# Reading a nanobody's interface with SepF

The starting design is a 124-residue nanobody modelled against SepF, a bacterial cell division protein, here from environmental samples.

Target sequence: MIVHRAVLDDITGIPDILDWLSDGDIVILEMSRLLTAETELKMAVDKIQSFVEADMAGEVIRLGQSRLLLLPSTFDISEGESFAY

Starting nanobody: QVQLVESGGGLVQAGGSLTLSCVASGRTSSIKVVGWFRQAPGKEREFVAAIYRSSGITNYADSVKGRFTISRDDAKNTVYLQMNSLKPEETAVYYCAAADSVFLGTSPSDYDYWGQGTQVTVSS

Co-folded model of the target and the binder:
């Protein structure tokens, strides 16, 4: 298992990110170069979230104004856990 | 299904303060972002503030920075908008909105679920 730190310049980088996730790796994705193009940033975020969450059963977590944490399906986040009493 | 219910609206004097609440119910686990919008008569719905639920990262419209504060209480599935130093031009219906996207959006089209709104009236 590898944790990748990657910078997304445009949507052409998405296939490589998905290959890493399909291998069971984690991605910390920096998108600061898109912050001034809000429409393009939204398109990239929604496309990544759709592939990761809908297609791969993974999870996307926002870490700040410009960073996402991308988790493969083998991981869960603590906020999604519920404990029965 | 997600339901959003706003409360806390009313009449307030200019310079006064008001706290709005938005309670989410239903299948709320998918909600990533909650925001507030407002619509004055004859105008388009405009962005006020938004918060990313899990970490509390926020975004504010420039016109409200320093006067309004968005916050959350995840145990109650509730988001608050504290409005201080209110101005008459801030008279509007205030809407709570929520999104499954992690994008912290400023456009109404960025949001998937909407409340019915609560009236805020700021008198001079």
């Amino acid at each position: 298992m590898i944790v990748h730190r990657a910078v997304l310049d445009d949507i052409t980088g998405i296939p490589d990110i998905l290959d890493w996730l399909s291998d069971g790796d984690i991605v910390i994705l920096e998108m600061s170069r898109l912050l001034t193009a809000e429409t393009e940033l939204k398109m990239a975020v929604d496309k990544i979230q759709s592939f990761v969450e809908a297609d791969m059963a993974g999870e996307v977590i926002r870490l700040g104004q410009s960073r996402l944490l991308l988790l493969p399906s083998t991981f869960d986040i603590s906020e999604g856990e519920s404990f029965a009493y | 299904q997600v339901q959003l219910v706003e409360s806390g609206g009313g009449l307030v004097q200019a310079g006064g303060s008001l706290t709005l609440s938005c309670v989410a119910s239903g299948r709320t686990s998918s909600i990533k972002v909650v925001g507030w919008f407002r619509q004055a008569p004859g105008k388009e719905r405009e962005f006020v503030a938004a918060i990313y639920r899990s970490s509390g990262i926020t975004n504010y419209a420039d016109s409200v920075k320093g006067r309004f504060t968005i916050s959350r209480d995840d145990a109650k599935n509730t988001v608050y908008l504290q409005m201080n130093s209110l101005k008459p031009e801030e008279t509007a219906v205030y809407y709570c909105a929520a999104a499954d996207s992690v994008f912290l959006g400023t456009s109404p089209s960025d949001y998937d679920y909407w409340g019915q709104g609560t009236q805020v009236t700021v008198s001079s």

Nothing here rests on a binding measurement; structures and effects alike are predicted. Residues are numbered sequentially along each chain, without an antibody numbering scheme.

The nanobody's CDR3 loop lies along a target helix, with Phe103 against its Glu38, Leu41, Lys42 and Val45. CDR2 meets a neighbouring strand and loop around target Arg62. Every swap is made in the nanobody, and each mutant is compared with the template, the best design up to that point.

## The helix face and the strand beside it

Problem: Does Tyr52→Glu + Phe103→Glu bind more tightly or more loosely than the starting design?

Solution: Far more loosely, by prediction. In CDR2, Tyr52 lies against target Arg62 and hydrogen-bonds to its backbone, while Phe103 covers a partly hydrophobic stretch of helix. With glutamates in their place, the mutant has no dependable placement. Nearby positive charges apparently cannot compensate for the lost rings, though the two swaps cannot be judged separately.

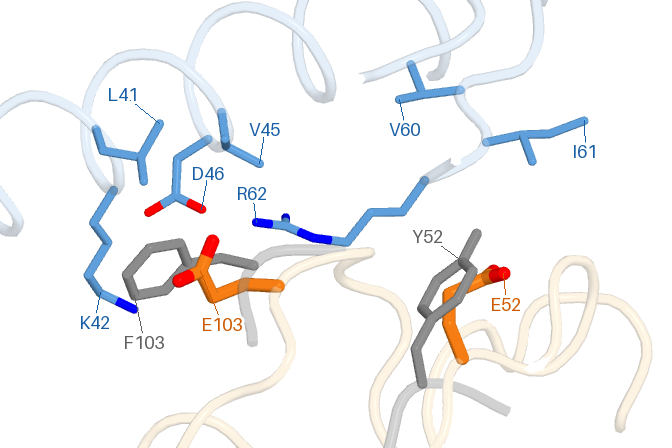
Tyr52→Glu + Phe103→Glu near target Leu41, Val45 and Arg62, with old side chains gray, new ones orange and target residues blue. Throughout, dashed lines are the polar contacts of just the one model drawn; the text counts only contacts that most of the models share.

Problem: Good or bad for binding: Ser101→Val + Thr106→Ile?

Solution: Very bad, the prediction says. These CDR3 residues hydrogen-bond to acids on the target helix, Ser101 to Asp46 and Thr106 to Glu38. The mutant cannot be placed reliably, perhaps because neither new side chain has a hydroxyl to offer.

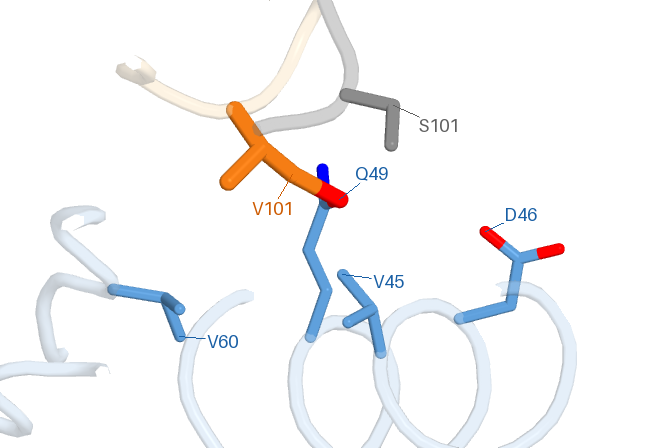
Ser101→Val near target Val45, Asp46 and Gln49.

Problem: Is Ser54→Met + Ile57→Thr something I'd regret ordering?

Solution: No, predicted binding improves. In CDR2, Ser54 only grazes target Glu79, whereas methionine reaches target Ile61 and Ile77. Ile57 rests against target Leu63 and Gly64, and threonine keeps no consistent contact here. The new hydrophobic contact is a plausible source of the gain, but the swaps arrive together. Both enter the template.

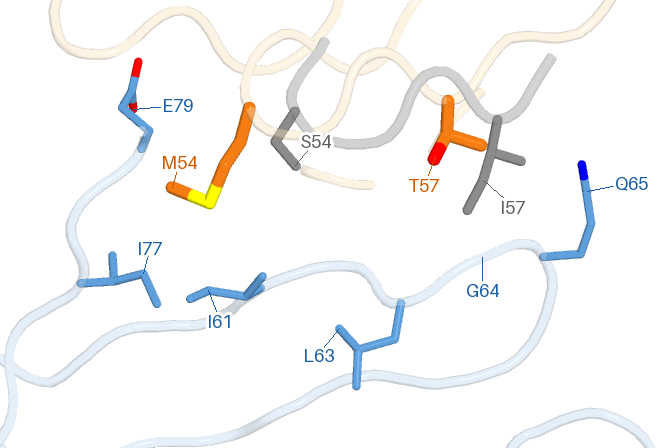
Ser54→Met + Ile57→Thr near target Ile61, Leu63, Gly64 and Ile77.

Problem: Is binding preserved, improved or reduced following Phe103→Asp + Asp110→His?

Solution: Sharply reduced, as modelled. Asp110 in CDR3 touches target Lys42 but sits near the like charge of target Glu38, so histidine could ease a repulsion. Yet no trustworthy complex emerges. Trading the ring at 103 for a short acid may outweigh any such relief.

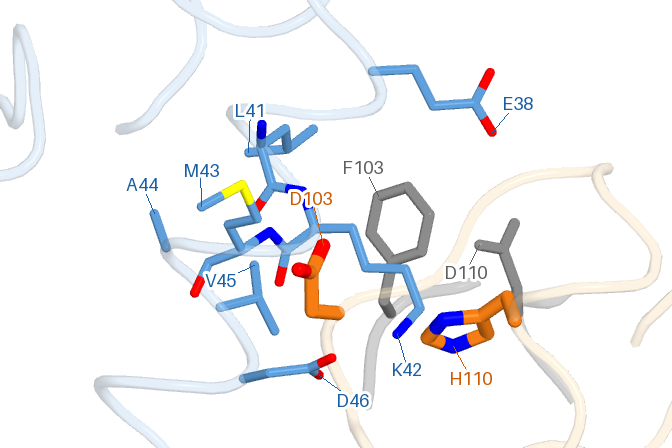
Phe103→Asp + Asp110→His, laid onto the template's pose, near target Glu38, Leu41 and Lys42.

Problem: I'm planning to introduce Met54→Leu + Leu104→Gly. What happens to binding?

Solution: It is predicted to increase. Leucine at 54 keeps methionine's contacts with target Ile61 and Ile77 and adds Glu59 and Glu79. Position 104 in CDR3 only brushes target Arg62, before and after.

The nanobody also shifts. Its Lys32, in CDR1, gains a salt bridge to target Glu53 and a hydrogen bond to the backbone of target Val60. Its Tyr52 now bonds to the side chain of target Arg62 instead of the backbone. Either swap could drive this rearrangement, and both are carried forward.

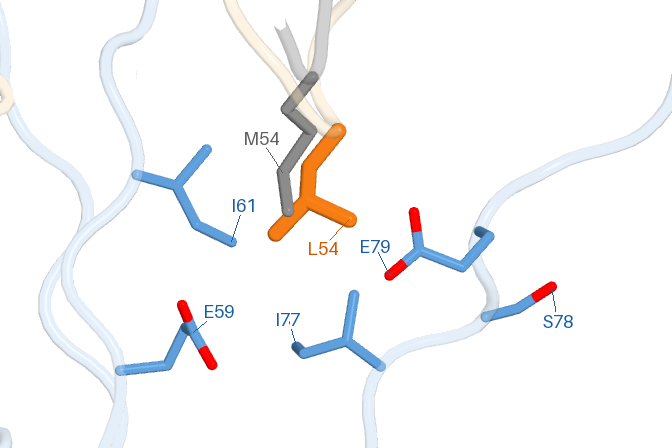
Met54→Leu near target Glu59, Ile61, Ile77 and Glu79.

Problem: Is Lys32→Ser + Phe103→Leu a stronger binder?

Solution: No, it is predicted to be much weaker. Lys32 pairs with target Glu53 and Glu59, and serine lacks both the charge and the reach. Leucine stays hydrophobic but lacks the broad face that Phe103 presents to the helix. The mutant finds no convincing position, and either loss might be responsible.

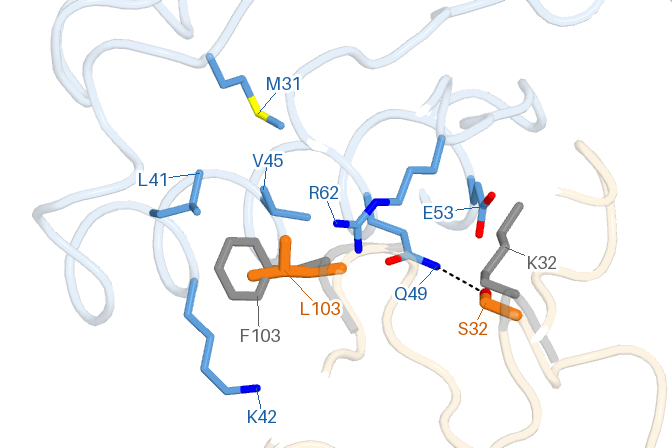
Lys32→Ser + Phe103→Leu near target Leu41, Val45 and Glu53.

Problem: Does Ser101→Gly + Phe103→Met bind more tightly or more loosely than the template?

Solution: The prediction is much looser binding, with no settled placement. Glycine removes the hydroxyl that bonds to target Asp46, and methionine puts a flexible chain where a rigid ring meets the helix. Together they may leave CDR3 poorly anchored.

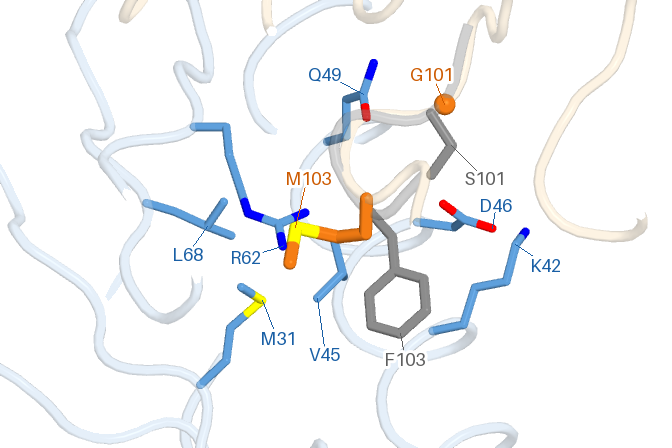
Ser101→Gly + Phe103→Met, laid onto the template's pose, near target Lys42, Val45 and Asp46.

## Around target Arg62 and Gln49

Problem: Good or bad for binding: Tyr52→Asp?

Solution: Very bad, according to the modelling. Tyr52 both lies against target Arg62 and hydrogen-bonds to it. Aspartate could in principle pair with arginine, yet this swap alone leaves the complex unresolved. The position seems to need a large surface more than an opposite charge.

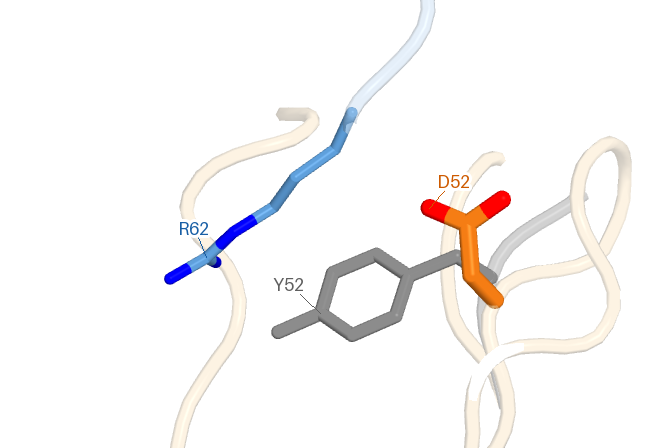
Tyr52→Asp beside target Arg62.

Problem: Would I regret ordering Gly104→Asp?

Solution: Probably; predicted binding gets worse. Aspartate makes fuller contact with target Arg62 than glycine does, but the nanobody loses the hydrogen bonds from Tyr52 to target Arg62 and from Asn59 to target Gln65. Leu54 also leaves target Glu59. The added side chain appears to unsettle CDR2.

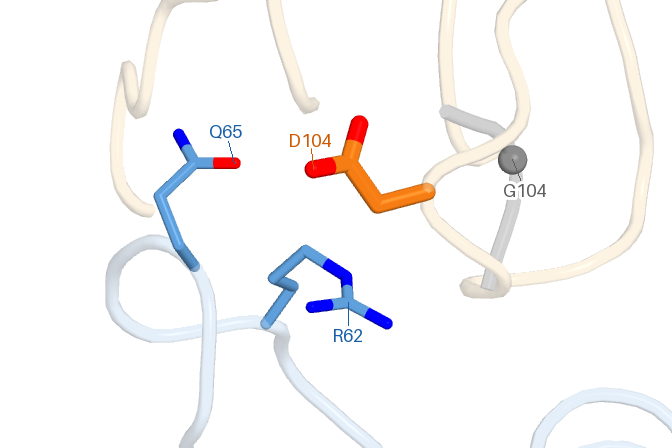
Gly104→Asp near target Arg62 and Gln65.

Problem: Does Val102→His + Gly104→Asp preserve, improve or reduce binding?

Solution: It greatly reduces predicted binding. Val102 in CDR3 nestles among target Gln49, Val60, Arg62 and Leu68, its backbone bonding to Gln49 and Arg62. The mutant has no credible pose. Since Asp104 alone costs less, histidine probably adds harm, being bulkier and more polar than valine.

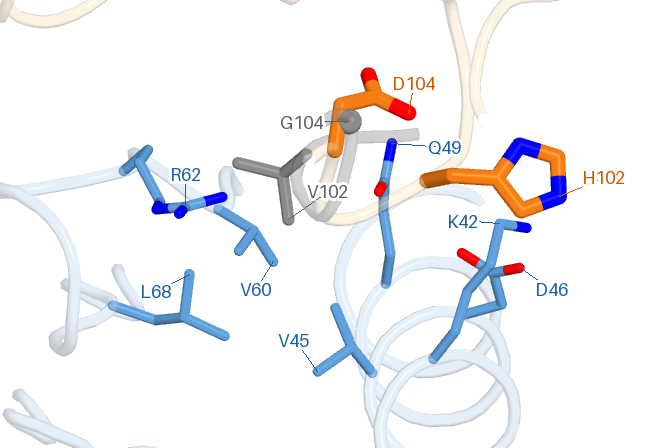
Val102→His + Gly104→Asp, laid onto the template's pose, near target Gln49, Val60, Arg62 and Leu68.

Problem: What happens to binding if I introduce Asp100→Gln?

Solution: In the prediction, it stays about where it is. This CDR3 residue bonds to target Gln49 through its backbone, and glutamine does the same, which probably explains why removing the charge matters little. The template keeps Asp100.

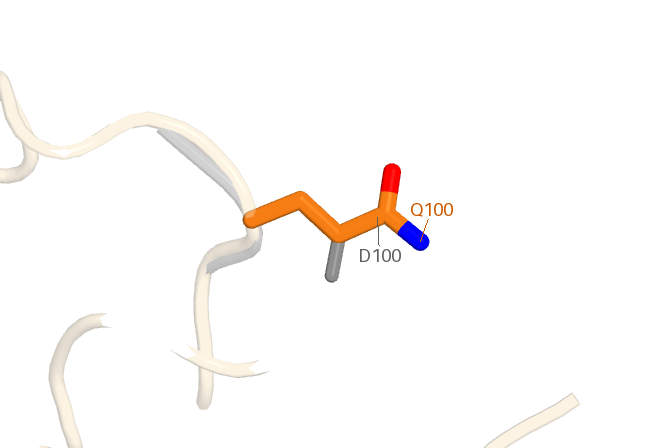
Asp100→Gln, with no target residue close enough to be drawn.

Problem: Does Ser55→Ala + Val102→Ala make a stronger binder?

Solution: No, a weaker one is predicted. Ser55 in CDR2 hydrogen-bonds to the backbone of target Arg62, while alanine only skims that strand. Ala102 keeps valine's backbone bonds but loses its snug side-chain contacts. The bond from nanobody Asn59 to target Gln65 also goes. Both trims may contribute.

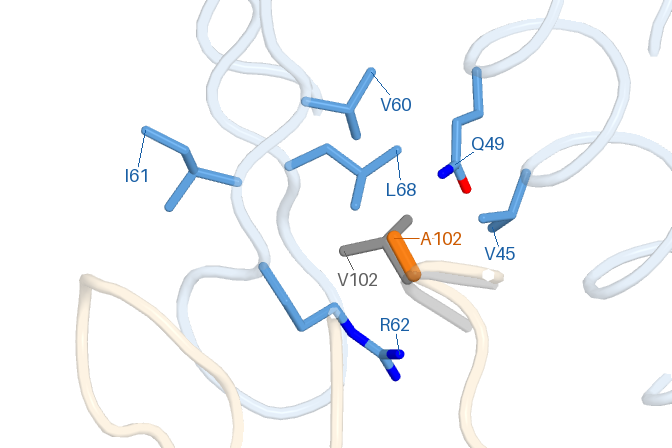
Val102→Ala near target Gln49, Val60, Arg62 and Leu68.

Problem: Is binding tighter or looser with Val102→Leu + Phe103→His?

Solution: Far looser, as computed, and the nanobody's position becomes uncertain. Leucine may crowd the space valine fills between the target's helix and strand. Histidine keeps a ring at 103, but a smaller, polar one that may suit target Leu41 and Val45 poorly. Their shares cannot be separated.

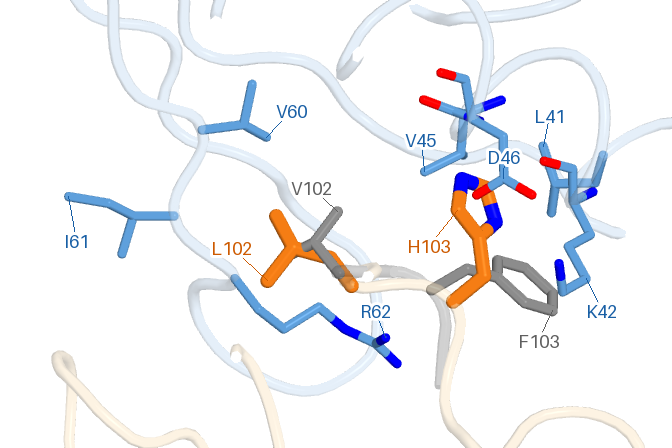
Val102→Leu + Phe103→His, laid onto the template's pose, near target Leu41, Val45 and Val60.

Problem: Gly104→Tyr: good or bad for binding?

Solution: Predicted to be very bad. Glycine scarcely meets target Arg62, and tyrosine yields no reliable complex to inspect. Although the earlier pose accommodates leucine, this result and the aspartate one suggest that the shifted pose needs glycine's small size or backbone freedom.

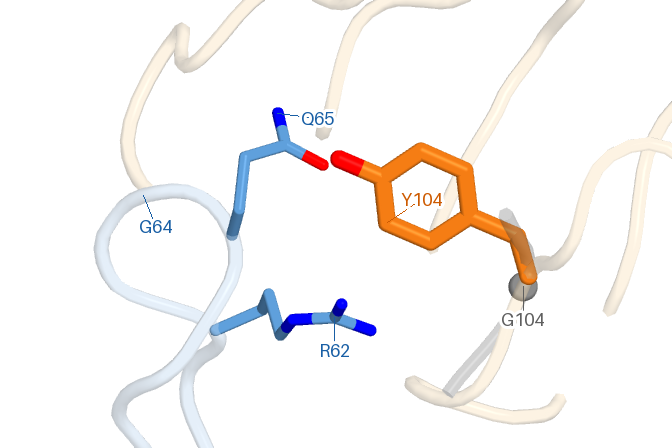
Gly104→Tyr near target Arg62, Gly64 and Gln65.

Problem: Is Tyr52→Trp an order I'd regret?

Solution: No, binding is expected to improve. Tryptophan stays against target Arg62 but gives up tyrosine's hydrogen bond. Nanobody Asn59 loses its bond to target Gln65, and Val102 loses touch with target Val60 and Leu68. These losses do not explain a gain; one possibility is that the broader ring interacts better with arginine's flat, charged end. Trp52 joins the template.

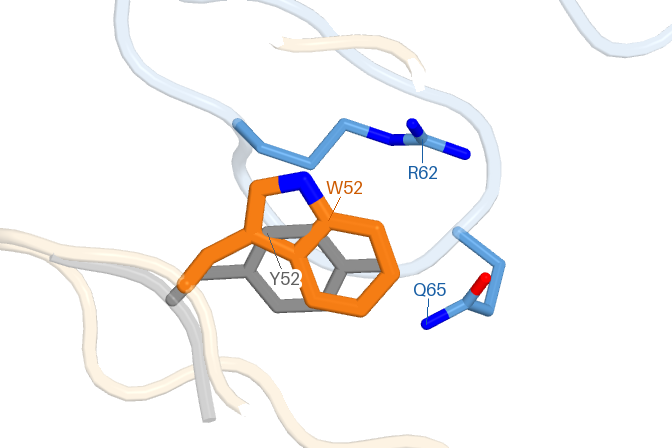
Tyr52→Trp near target Arg62 and Gln65.

## CDR2 along the strand and loops

Problem: Following Thr57→Lys + Ser101→Thr, is binding preserved, improved or reduced?

Solution: Heavily reduced, by prediction. In this template, Thr57 hydrogen-bonds to the backbone of target Arg62 and Gly64, a close fit that a long lysine is unlikely to copy. Threonine at 101 keeps a hydroxyl for target Asp46 but adds a methyl group. With no dependable pose, the cause remains open.

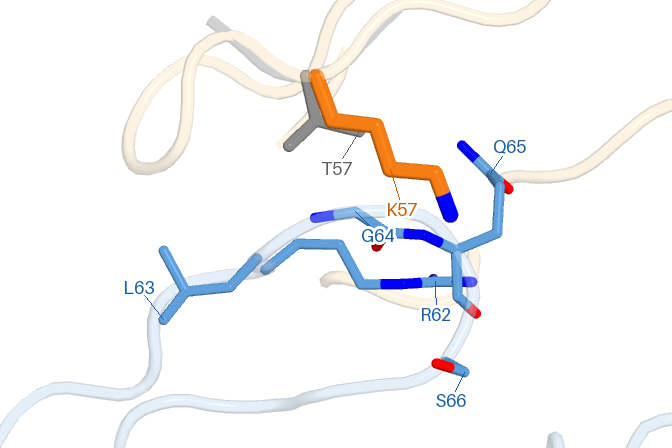
Thr57→Lys, laid onto the template's pose, near target Arg62, Gly64 and Gln65.

Problem: Suppose I introduce Leu54→Ser + Thr57→Ile. What happens to binding?

Solution: Predicted binding decreases on restoring these starting residues. Ser54 still touches target Ile61 and gains a hydrogen bond to Glu79, but loses leucine's contacts with Glu59 and Ile77. Ile57 lies along target Arg62 to Gly64 without threonine's hydrogen bonds, and nanobody Thr58 and Asn59 let go of target Gln65. This supports a hydrophobic 54 and a hydroxyl at 57 as a pair.

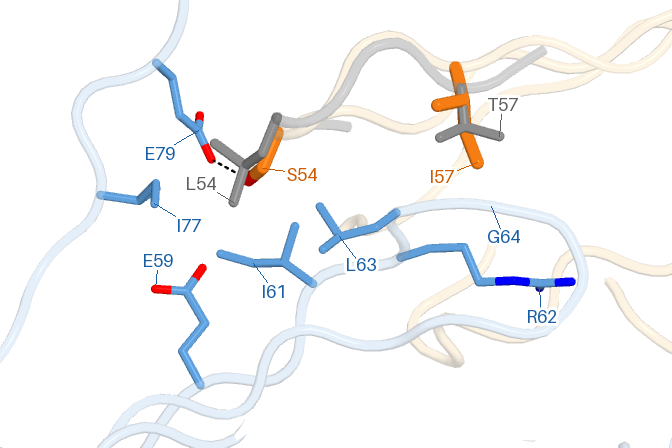
Leu54→Ser + Thr57→Ile near target Ile61, Arg62, Gly64, Ile77 and Glu79.

Problem: Is the Trp52→Leu + Leu54→Ser mutant a stronger binder?

Solution: No, it is modelled as far weaker, without a convincing placement. It removes the ring from target Arg62 and shrinks the side chain that reaches target Ile77. Ser54 still allows a pose in the previous mutant, so losing the ring is the likelier cause, though it is not isolated here.

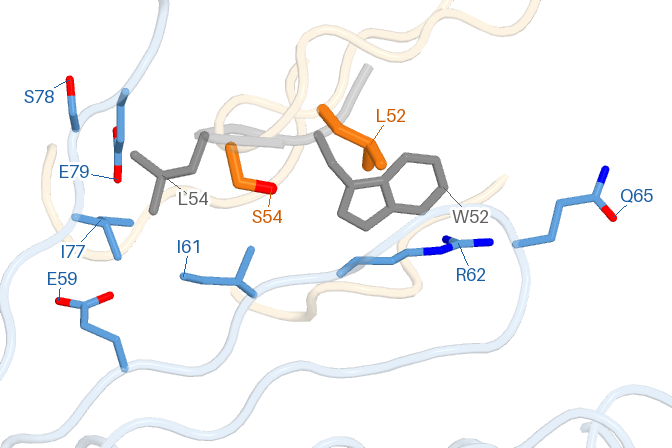
Trp52→Leu + Leu54→Ser near target Ile61, Arg62 and Ile77.

## What SepF wants from a binder

The best design carries Tyr52→Trp + Ser54→Leu + Ile57→Thr + Leu104→Gly. It is predicted to bind far better than the starting design, with moderate confidence in the modelled interface.

Final nanobody: QVQLVESGGGLVQAGGSLTLSCVASGRTSSIKVVGWFRQAPGKEREFVAAIWRLSGTTNYADSVKGRFTISRDDAKNTVYLQMNSLKPEETAVYYCAAADSVFGGTSPSDYDYWGQGTQVTVSS

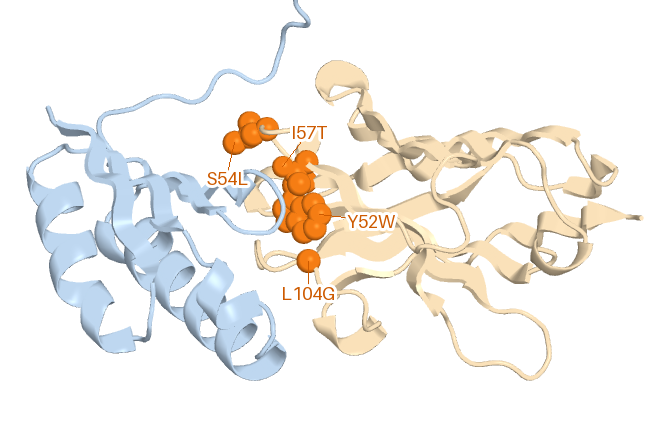
The final complex, with the target pale blue, the nanobody pale orange and side chains that differ from the start as orange spheres.

Along the target's strand, the predictions favor a large aromatic at nanobody position 52 against Arg62, with tryptophan ahead of tyrosine. They favor leucine at 54 over target Ile61 and Ile77, and small hydroxyl side chains at 55 and 57 for the target's backbone. Nanobody Lys32 and Arg53 supply positive charge for the acidic patch of target Glu53, Glu59 and Glu79, although Arg53 is never varied.

Along the helix, they favor keeping nanobody Ser101 for target Asp46, a compact Val102 near target Gln49, and Phe103 against target Leu41 and Val45. Every mutant that replaces Ser101 or Phe103 fares far worse, but each also carries a second swap. Position 100 contributes through its backbone and tolerates glutamine.

The predictions argue against replacing the aromatic rings with acids, resizing Val102, or putting aspartate or tyrosine in place of Gly104. Around target Arg62, they reward a fitting shape more than an opposite charge.